# Side-chain changes in a minibinder for MraZ

The target is the transcriptional regulator MraZ from Marinilabiliaceae, possibly a single domain of it.

Target sequence: MVTFIGDFECKADAKGRIVLPAAFKKSVGQEEWRFVVRKDLFEKCLVLYPYAYWEEELVNLRQKLNPYKREHKQFLRDFFRASAEISLDGNGRFLIPRRLMDQVEANREVMLVGVDRYIELWSREVYLTMSDNPDVLAGQAEALLGNPKTD

Starting minibinder: NGFRNSPAGRRLRRRRAVRQYRARVRMYERLIEKLEWFIAVLENGAEEDGEEDAEERADAIRFLEEMLARARESLAELRASQ

Structure prediction before any mutation:
Amino acid sequence: MVTFIGDFECKADAKGRIVLPAAFKKSVGQEEWRFVVRKDLFEKCLVLYPYAYWEEELVNLRQKLNPYKREHKQFLRDFFRASAEISLDGNGRFLIPRRLMDQVEANREVMLVGVDRYIELWSREVYLTMSDNPDVLAGQAEALLGNPKTD
Amino acid sequence: NGFRNSPAGRRLRRRRAVRQYRARVRMYERLIEKLEWFIAVLENGAEEDGEEDAEERADAIRFLEEMLARARESLAELRASQ
């Protein structure tokens, strides 16, 4: 089973290509060089899936949808138009379409963050600002541990 | 690496490679089926869309069709490698 762990600062080269951190490349092995990238539904980051895990995401999505509901079709249009395929080149680099990078205000300096089965890509500036905000940290703790508090 | 180079070790490596190949083939087959399904879902409401919704639908379908073509190519490459 492939898992992604760790936070890595990365910088795009002159052509906008980013080197996949060695730890992540080792985790996917030599046979997985294609990813799907999409805009996260809630956070200002991109999500990169290896193909096998993206296939699982599509199964989960299909199970939750009623194809006759207009809201679900609207969601699918947004979901898939905010997606792209990317591939690692022979040097382990990848290029994300500018339209997706713009949606998360990412430029040349990014953070690649392993989240078990997928990788998040953040603008370095956005990520560091978010990580220093106490309300964001509290929200992260509540997401992980639940919120048993009564008001 | 004495075991890995032994006849038993070579047979084990070959059997693992066959299982990995079959798993990847099935993954692409399932992916293709899902991509076809999502395309059909999006096509099956086209007459209800306004112009802006129609453009968004076309963009989503274009992405899915590109992914479908790539998945079919990947599956063909896997099968040709055996």

Every structure and outcome described here is a model's prediction, and none has been measured.

## Step 1: Arg30Leu/Val41Thr/Arg70Gln

Arg30Leu/Val41Thr/Arg70Gln scores far below the starting design, which remains the template, the best design so far and the basis for the next changes. In the template, binder Arg30 and Arg70 form salt bridges with target Glu55 and Glu85, and binder Val41 rests against target Pro67. The variant gives up both charges and makes a nonpolar contact more polar. It has no reliable modelled pose, so the individual effects are unknown.

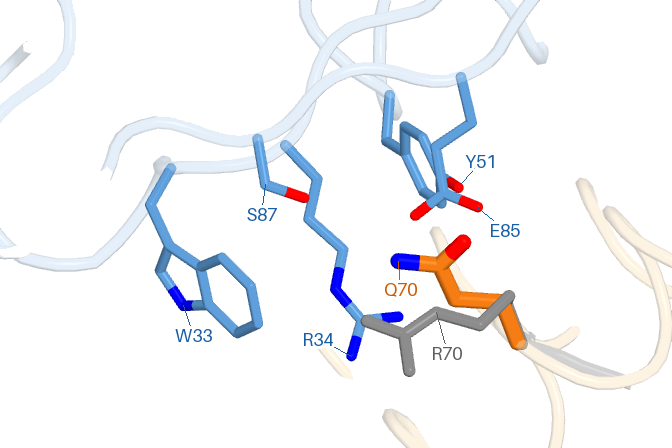
Arg70Gln, overlaid on the template's pose, with the old side chain gray, the new one orange and target residues, including Arg34 and Glu85, blue. Only one of the repeated predictions is pictured each time, with dashes for its possible hydrogen bonds; the description keeps to bonds found in a majority of the models.

## Step 2: Trp37Glu/Phe38Trp/Phe63Val

The predicted effect of Trp37Glu/Phe38Trp/Phe63Val is strongly negative, and the template stays. Three aromatic binder residues are replaced. In helix 1, Trp37 lies against target Arg62, and Phe38 nestles among target Leu58, Leu61, Arg62, Leu76 and Phe80. In helix 2, Phe63 covers target Trp54, Phe80, Ser83 and Ala84. The variant cannot be placed with confidence, plausibly because it enlarges one well-fitted ring while removing the other two.

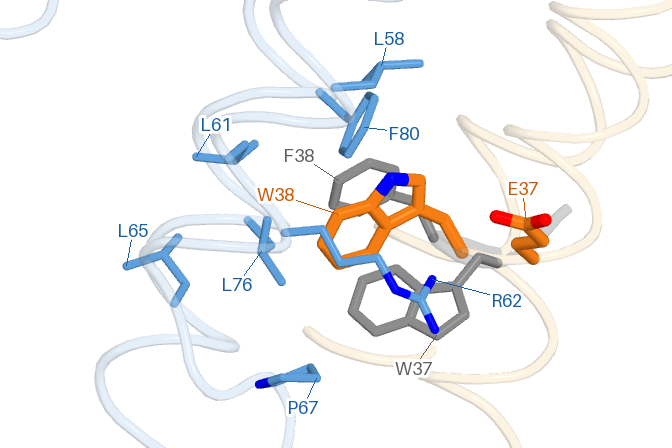
Phe38Trp and Trp37Glu with target Leu58, Leu61, Arg62, Leu76 and Phe80.

## Step 3: Phe38Ser/Asp53Trp/Glu56His

Phe38Ser/Asp53Trp/Glu56His is predicted to weaken binding greatly and is dropped. Binder Asp53 normally pairs with target Arg70 and Arg77, and binder Glu56 with target Arg81. Both acids disappear, and a small polar serine probably leaves the hydrophobic pocket around binder position 38 unfilled. No dependable pose remains to show which loss matters more.

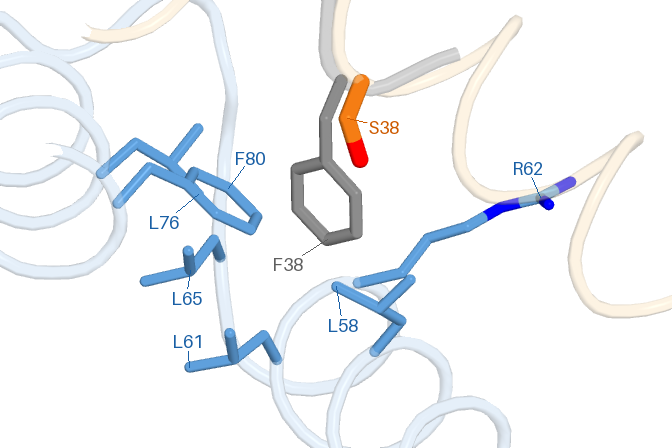
Phe38Ser with target Leu58, Leu61, Leu76 and Phe80.

## Step 4: Glu33Ala/Lys34Gln

Glu33Ala/Lys34Gln is expected to enhance affinity greatly and becomes the template. Binder Lys34 lies against target Leu58 and Val59 but brings its positive charge close to target Arg62. Glutamine keeps the leucine and valine contacts and hydrogen bonds to the arginine. Meanwhile, Ala33 gives up the salt bridge that binder Glu33 makes with that same arginine. Replacing repulsion with a hydrogen bond is the likelier source of the gain, though the two changes are not tested separately.

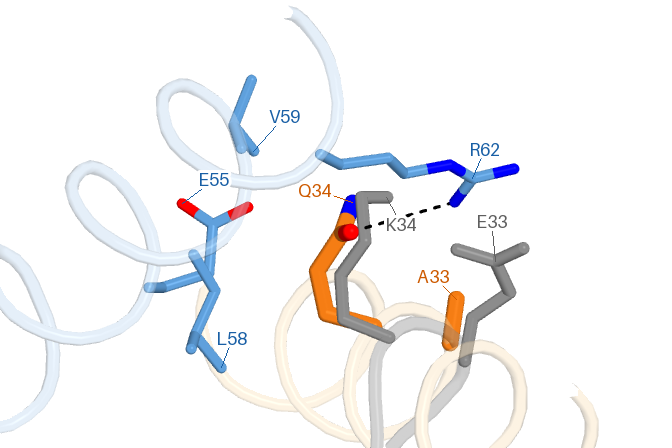
Lys34Gln and Glu33Ala with target Leu58, Val59 and Arg62.

## Step 5: Gly45Phe/Phe63His/Leu64Lys

Gly45Phe/Phe63His/Leu64Lys is computed to be highly unfavorable, leaving the template as it is. Binder Phe63 and Leu64 both touch target Phe80, a surface that seems ill suited to a polar histidine and a charged lysine. Gly45, in the binder's loop, only grazes target Lys73, but a bulky replacement could restrict the loop's shape. These remain guesses, since the variant has no trustworthy pose.

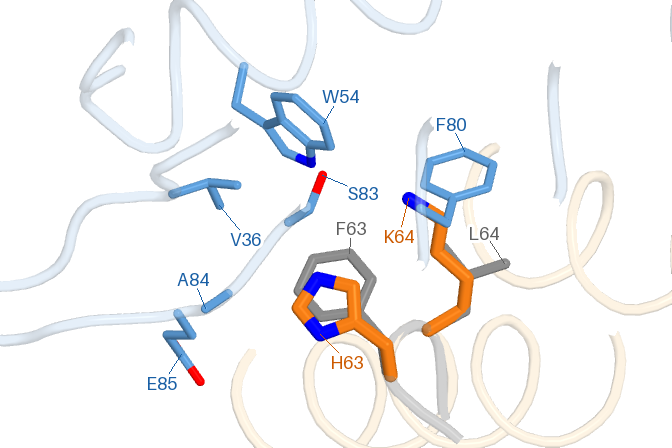
Phe63His and Leu64Lys, overlaid on the template's pose, with target Trp54, Phe80, Ser83 and Ala84.

## Step 6: Ala33Glu/Asn44Val/Met67Ile

Ala33Glu/Asn44Val/Met67Ile scores above the template and replaces it. In the binder's loop, Val44 keeps the backbone hydrogen bond to target Lys73 and adds a nonpolar contact with target Tyr68. Binder Ile67, like the methionine, touches target Tyr51 and Trp54, but exchanges target Val36 for Glu85. Binder Leu31 and Leu35 also regain contact with Trp54, while the restored Glu33 only brushes target Arg62. Better hydrophobic packing may explain the combined gain.

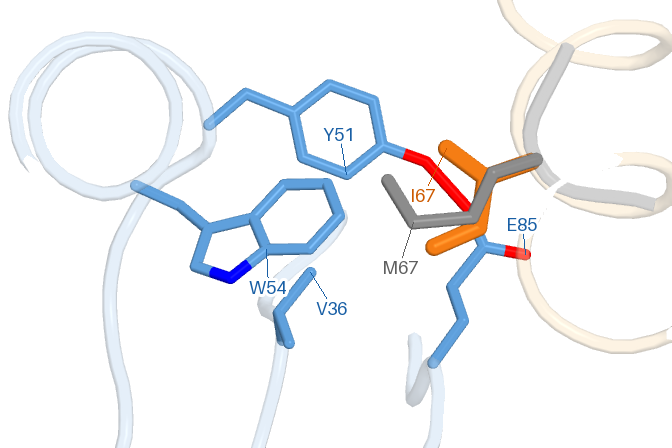
Met67Ile with target Val36, Tyr51, Trp54 and Glu85.

## Step 7: Met27Phe/Asp49Pro/Asp59Ser

A large drop in affinity is expected from Met27Phe/Asp49Pro/Asp59Ser, so it is set aside. Binder Phe27 keeps methionine's contacts with target Tyr51 and Ala52 and reaches Glu55, but neighboring binder residues 24, 28 and 30 lose packing, as though the rigid ring displaces this part of helix 1. Binder Ser59 loses the salt bridge to target Arg81. Pro49 gives up only a marginal contact with target Arg77, although it may constrain the binder's loop.

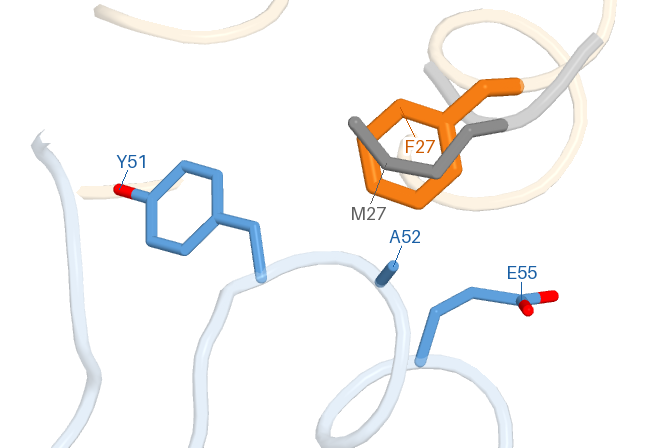
Met27Phe with target Tyr51, Ala52 and Glu55.

## Step 8: Tyr28Phe/Leu31Glu/Asp49Leu

Tyr28Phe/Leu31Glu/Asp49Leu falls far below the template in predicted binding and is not kept. Binder Leu31 sits against target Tyr51, Trp54 and Glu55. A glutamate there hydrogen bonds to Tyr51, but loses Trp54 and brings a like charge close to Glu55, probably a poor trade. Binder Phe28 also loses the tyrosine's contact with target Tyr51. Binder Leu49 gains one with target Arg70, which does not rescue the combination.

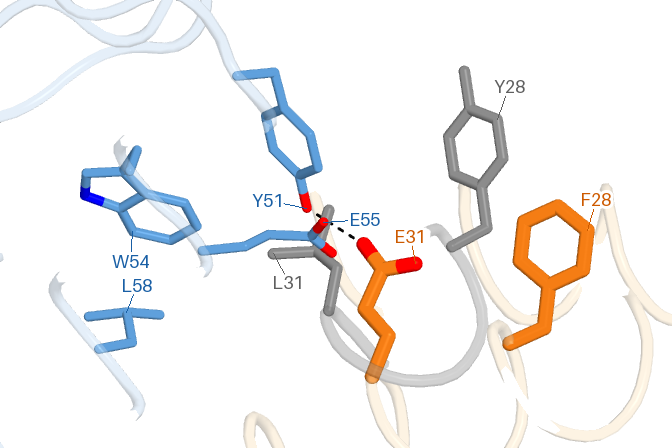
Leu31Glu and Tyr28Phe with target Tyr51, Trp54 and Glu55.

## Step 9: Arg24Glu/Val41Trp/Leu42Asp

Arg24Glu/Val41Trp/Leu42Asp is predicted to weaken binding, and the template stands. Reversing the charge at binder position 24 turns a salt bridge with target Glu31 into a repulsion. Binder Trp41 extends beyond target Pro67 to His72, Lys73 and Leu76, and binder Asp42, replacing a leucine with only light contacts, pairs with target Arg77. However, binder Asp53 loses that arginine and binder Phe38 loses target Leu61. The new contacts appear to come at the expense of existing ones.

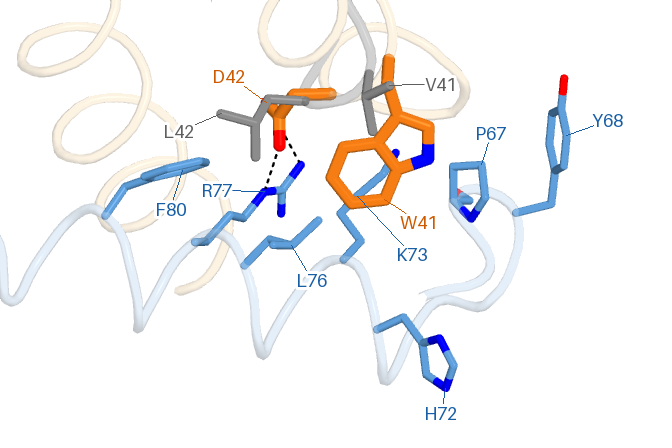
Val41Trp and Leu42Asp with target Pro67, His72, Lys73, Leu76 and Arg77.

## Step 10: Phe38Arg/Val44Thr/Asp53Glu

For Phe38Arg/Val44Thr/Asp53Glu the predicted effect is sharply negative, and it is discarded. Binder Thr44 puts a hydroxyl where valine meets target Tyr68, and binder Glu53 preserves the charge facing target Arg77. Binder Arg38 is the most drastic change, as it would bring a positive charge among the target's leucines and close to its Arg62. That makes it the leading suspect, although the pose is too uncertain to confirm this.

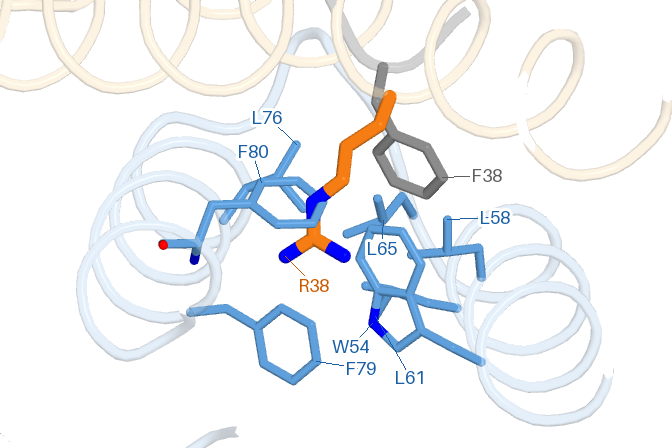
Phe38Arg, overlaid on the template's pose, with target Leu58, Leu61, Leu76 and Phe80.

## Step 11: Leu31Tyr/Ala46Gly

Leu31Tyr/Ala46Gly is expected to reduce affinity substantially and is not adopted. Binder Tyr31 retains leucine's partners, adds target Leu58 and hydrogen bonds to target Trp54. Yet binder Met27 comes away from target Tyr51 and Ala52, and binder Arg24 loses its packing against target Glu31. The larger ring may push the helix outward. Binder position 46 has no steady contact before or after, though glycine could loosen the loop.

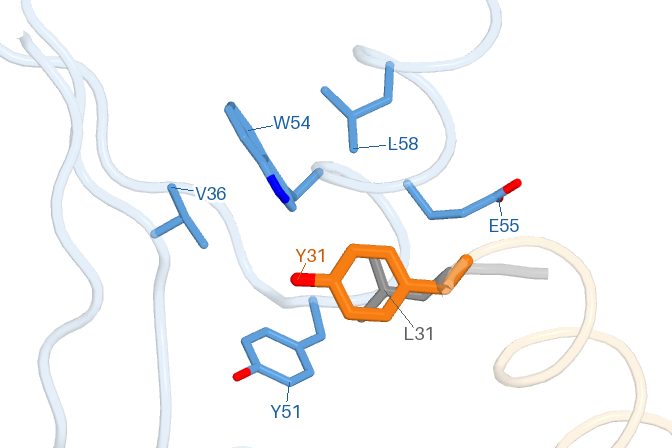
Leu31Tyr with target Tyr51, Trp54, Glu55 and Leu58.

## Step 12: Phe38Leu/Asp49Asn/Phe63Tyr

Phe38Leu/Asp49Asn/Phe63Tyr scores far below the template, which is retained. The changes look conservative, yet no convincing pose emerges. Binder Leu38 is hydrophobic but may underfill the pocket between target Leu58 and Phe80. Binder Tyr63 adds a hydroxyl that may not fit the patch around target Trp54 and Ala84. Binder Asn49 removes a charge that has little contact with target Arg77.

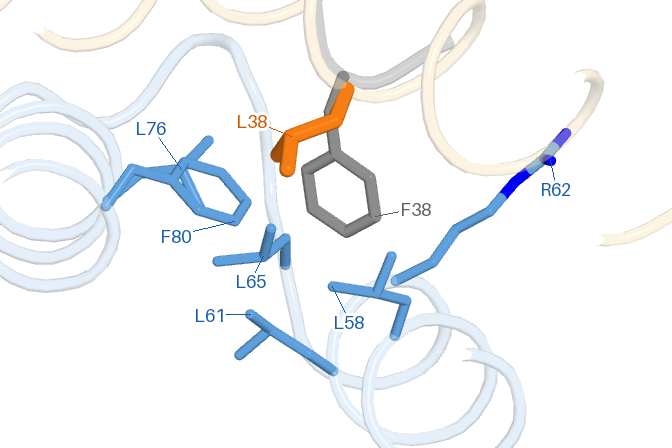
Phe38Leu, overlaid on the template's pose, with target Leu58, Leu61, Leu76 and Phe80.

## Step 13: Leu35Pro/Phe38Tyr

Leu35Pro/Phe38Tyr is computed to be unfavorable and is not carried forward. Binder Tyr38 keeps all of phenylalanine's partners, reaches target Leu65 and hydrogen bonds to the backbone of target Leu58 and Arg62, so the pocket seems able to hold this ring. Binder Pro35 loses leucine's contact with target Trp54, and binder Gln34 loses its hydrogen bond to Arg62. Proline tends to distort helices and may be the costlier change, but tyrosine is not tested alone.

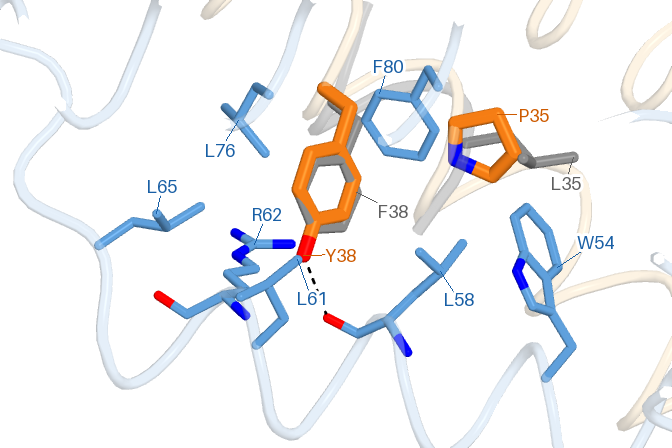
Phe38Tyr and Leu35Pro with target Trp54, Leu58, Arg62 and Leu65.

## Step 14: Trp37Ile/Phe38Val/Asp53Asn

Much weaker binding is predicted for Trp37Ile/Phe38Val/Asp53Asn, and the template is unchanged. Smaller branched side chains replace the binder rings that cover target Arg62 and fill the neighboring pocket, while binder Asn53 has no charge to offer target Arg70 and Arg77. The model finds no secure placement. Hydrophobic character probably needs the right size and shape to go with it.

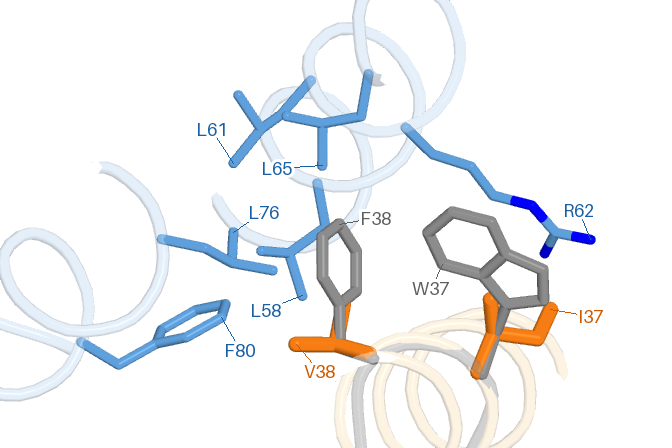
Phe38Val and Trp37Ile, overlaid on the template's pose, with target Leu58, Leu61, Arg62 and Phe80.

## Step 15: Met27Lys/Phe38Trp/Phe63Leu

Met27Lys/Phe38Trp/Phe63Leu has a strongly negative predicted effect and is dropped. Binder Lys27 introduces a charge where methionine meets target Tyr51 and Ala52. As in step 2, a larger ring at binder position 38 accompanies a smaller aliphatic side chain at 63, and again the pose is unreliable. Crowding at one site and underfilling at the other could each contribute.

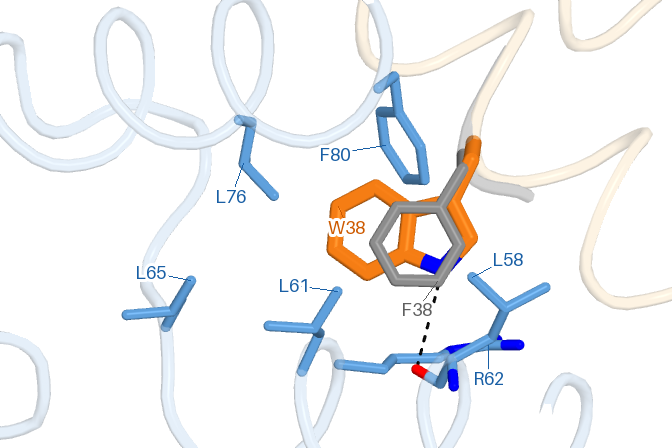
Phe38Trp with target Leu58, Leu61, Arg62, Leu76 and Phe80.

## Step 16: Ala46Gly/Glu56Asp/Ile67Lys

Ala46Gly/Glu56Asp/Ile67Lys is computed to be very unfavorable, so the template stays. Binder Glu56 bridges target Arg77 and Arg81, whereas the shorter aspartate reaches only Arg81 and remains near the like charge of target Asp78. Binder Lys67 gains a salt bridge with target Glu85 but loses target Tyr51, as do binder Met27 and Tyr28. The new ion pair seems a poor substitute for that packing. Binder Gly46 again makes no steady contact.

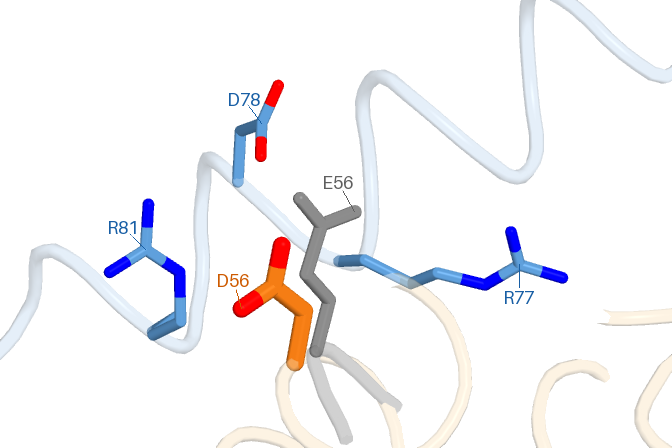
Glu56Asp with target Arg77, Asp78 and Arg81.

## Step 17: Arg30Ser/Asp53Glu

Arg30Ser/Asp53Glu scores about level with the template, which stays in place. Binder Ser30 makes a hydrogen bond to target Glu55 where arginine makes a salt bridge. Binder Glu53 keeps the pairing with target Arg77 but loses target Arg70, and binder Glu33 gains a salt bridge with target Arg62. This tolerance suggests that Asp53Glu is not the main problem in step 10.

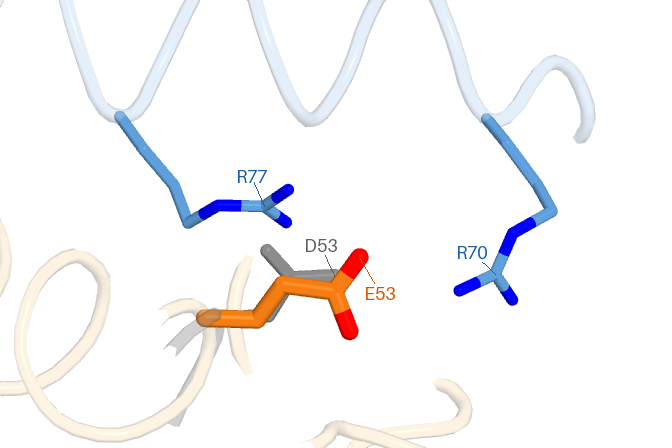
Asp53Glu with target Arg70 and Arg77.

## Step 18: Arg30Lys/Asp53Glu

The predicted effect of Arg30Lys/Asp53Glu is roughly neutral, and the template is kept. Binder Lys30 touches target Glu55 without forming a salt bridge, and binder Glu53 again pairs with target Arg77 but not Arg70. Both lost ion pairs therefore look dispensable, perhaps because water competes well for charges at these sites.

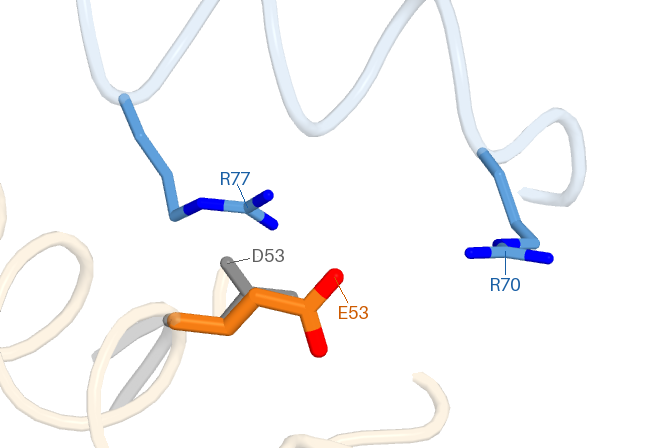
Asp53Glu with target Arg70 and Arg77.

## Step 19: Asp53Gln/Asp59Trp

Asp53Gln/Asp59Trp leaves expected affinity essentially unchanged and does not displace the template. Binder Gln53 still lies against target Arg77 but makes no salt bridge. Binder Trp59 trades aspartate's ion pair with target Arg81 for packing against target Phe80, Arg81 and Arg99. Either these salt bridges contribute little or the added packing makes up for them.

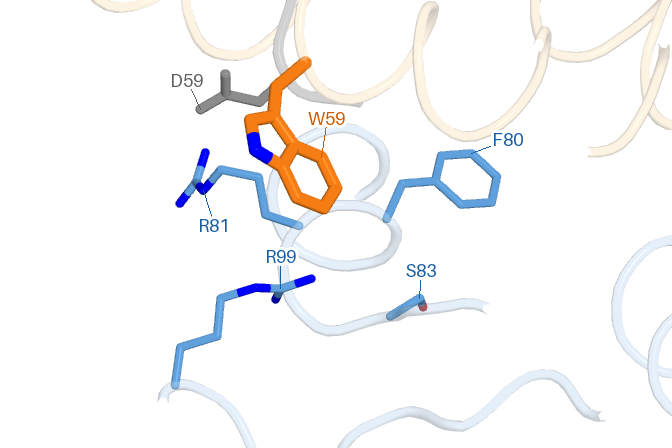
Asp59Trp with target Phe80, Arg81 and Arg99.

## The final design

The best design is the template from step 6, which scores far above the start and has a confidently predicted interface. It carries Lys34Gln/Asn44Val/Met67Ile, with position 33 back at its original glutamate.

Final sequence: NGFRNSPAGRRLRRRRAVRQYRARVRMYERLIEQLEWFIAVLEVGAEEDGEEDAEERADAIRFLEEILARARESLAELRASQ

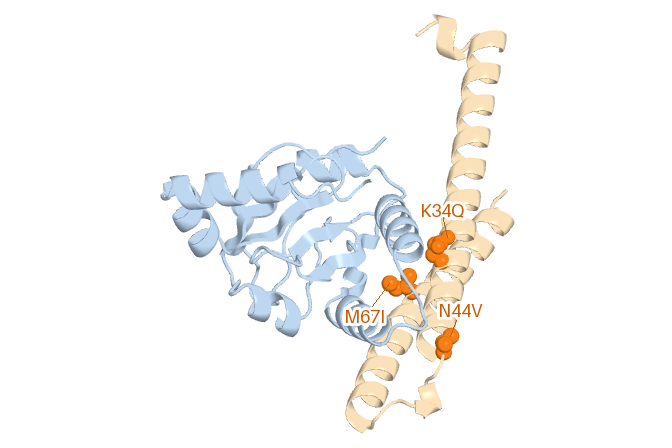
The whole final complex, with the target pale blue, the binder pale orange and the side chains that differ from the start as orange spheres.

## What the predictions favor against MraZ

The predictions favor a closely fitted hydrophobic core, though changes made in groups leave each position's role an inference. Binder Phe38 fills the pocket lined by target Leu58, Leu61, Leu76 and Phe80, and binder Phe63 covers target Trp54 and Phe80, with binder Leu64 alongside. Every variant replacing either phenylalanine scores lower, and only the one with Tyr38 keeps a confident pose.

Around target Tyr51 and Trp54, the favored binder residues are Met27, Tyr28, Leu31, Leu35 and Ile67. Binder Val41 and Val44 add small nonpolar contacts with target Pro67 and Tyr68. Near target Arg62, a neutral hydrogen-bonding side chain, glutamine, is favored over lysine at binder position 34, with binder Trp37 lying against the arginine.

Among the charges, the predictions support keeping binder Arg24 opposite target Glu31, and binder Glu56, which is long enough to reach both target Arg77 and Arg81. Binder positions 30, 53 and 59 tolerate some substitutions.

The predictions argue against charged or wrongly sized side chains in the core, bulkier rings at binder positions 27 and 31, like charges facing each other, and proline within helix 1. Extra contacts at one position offer no predicted benefit when the neighboring residues lose their fit.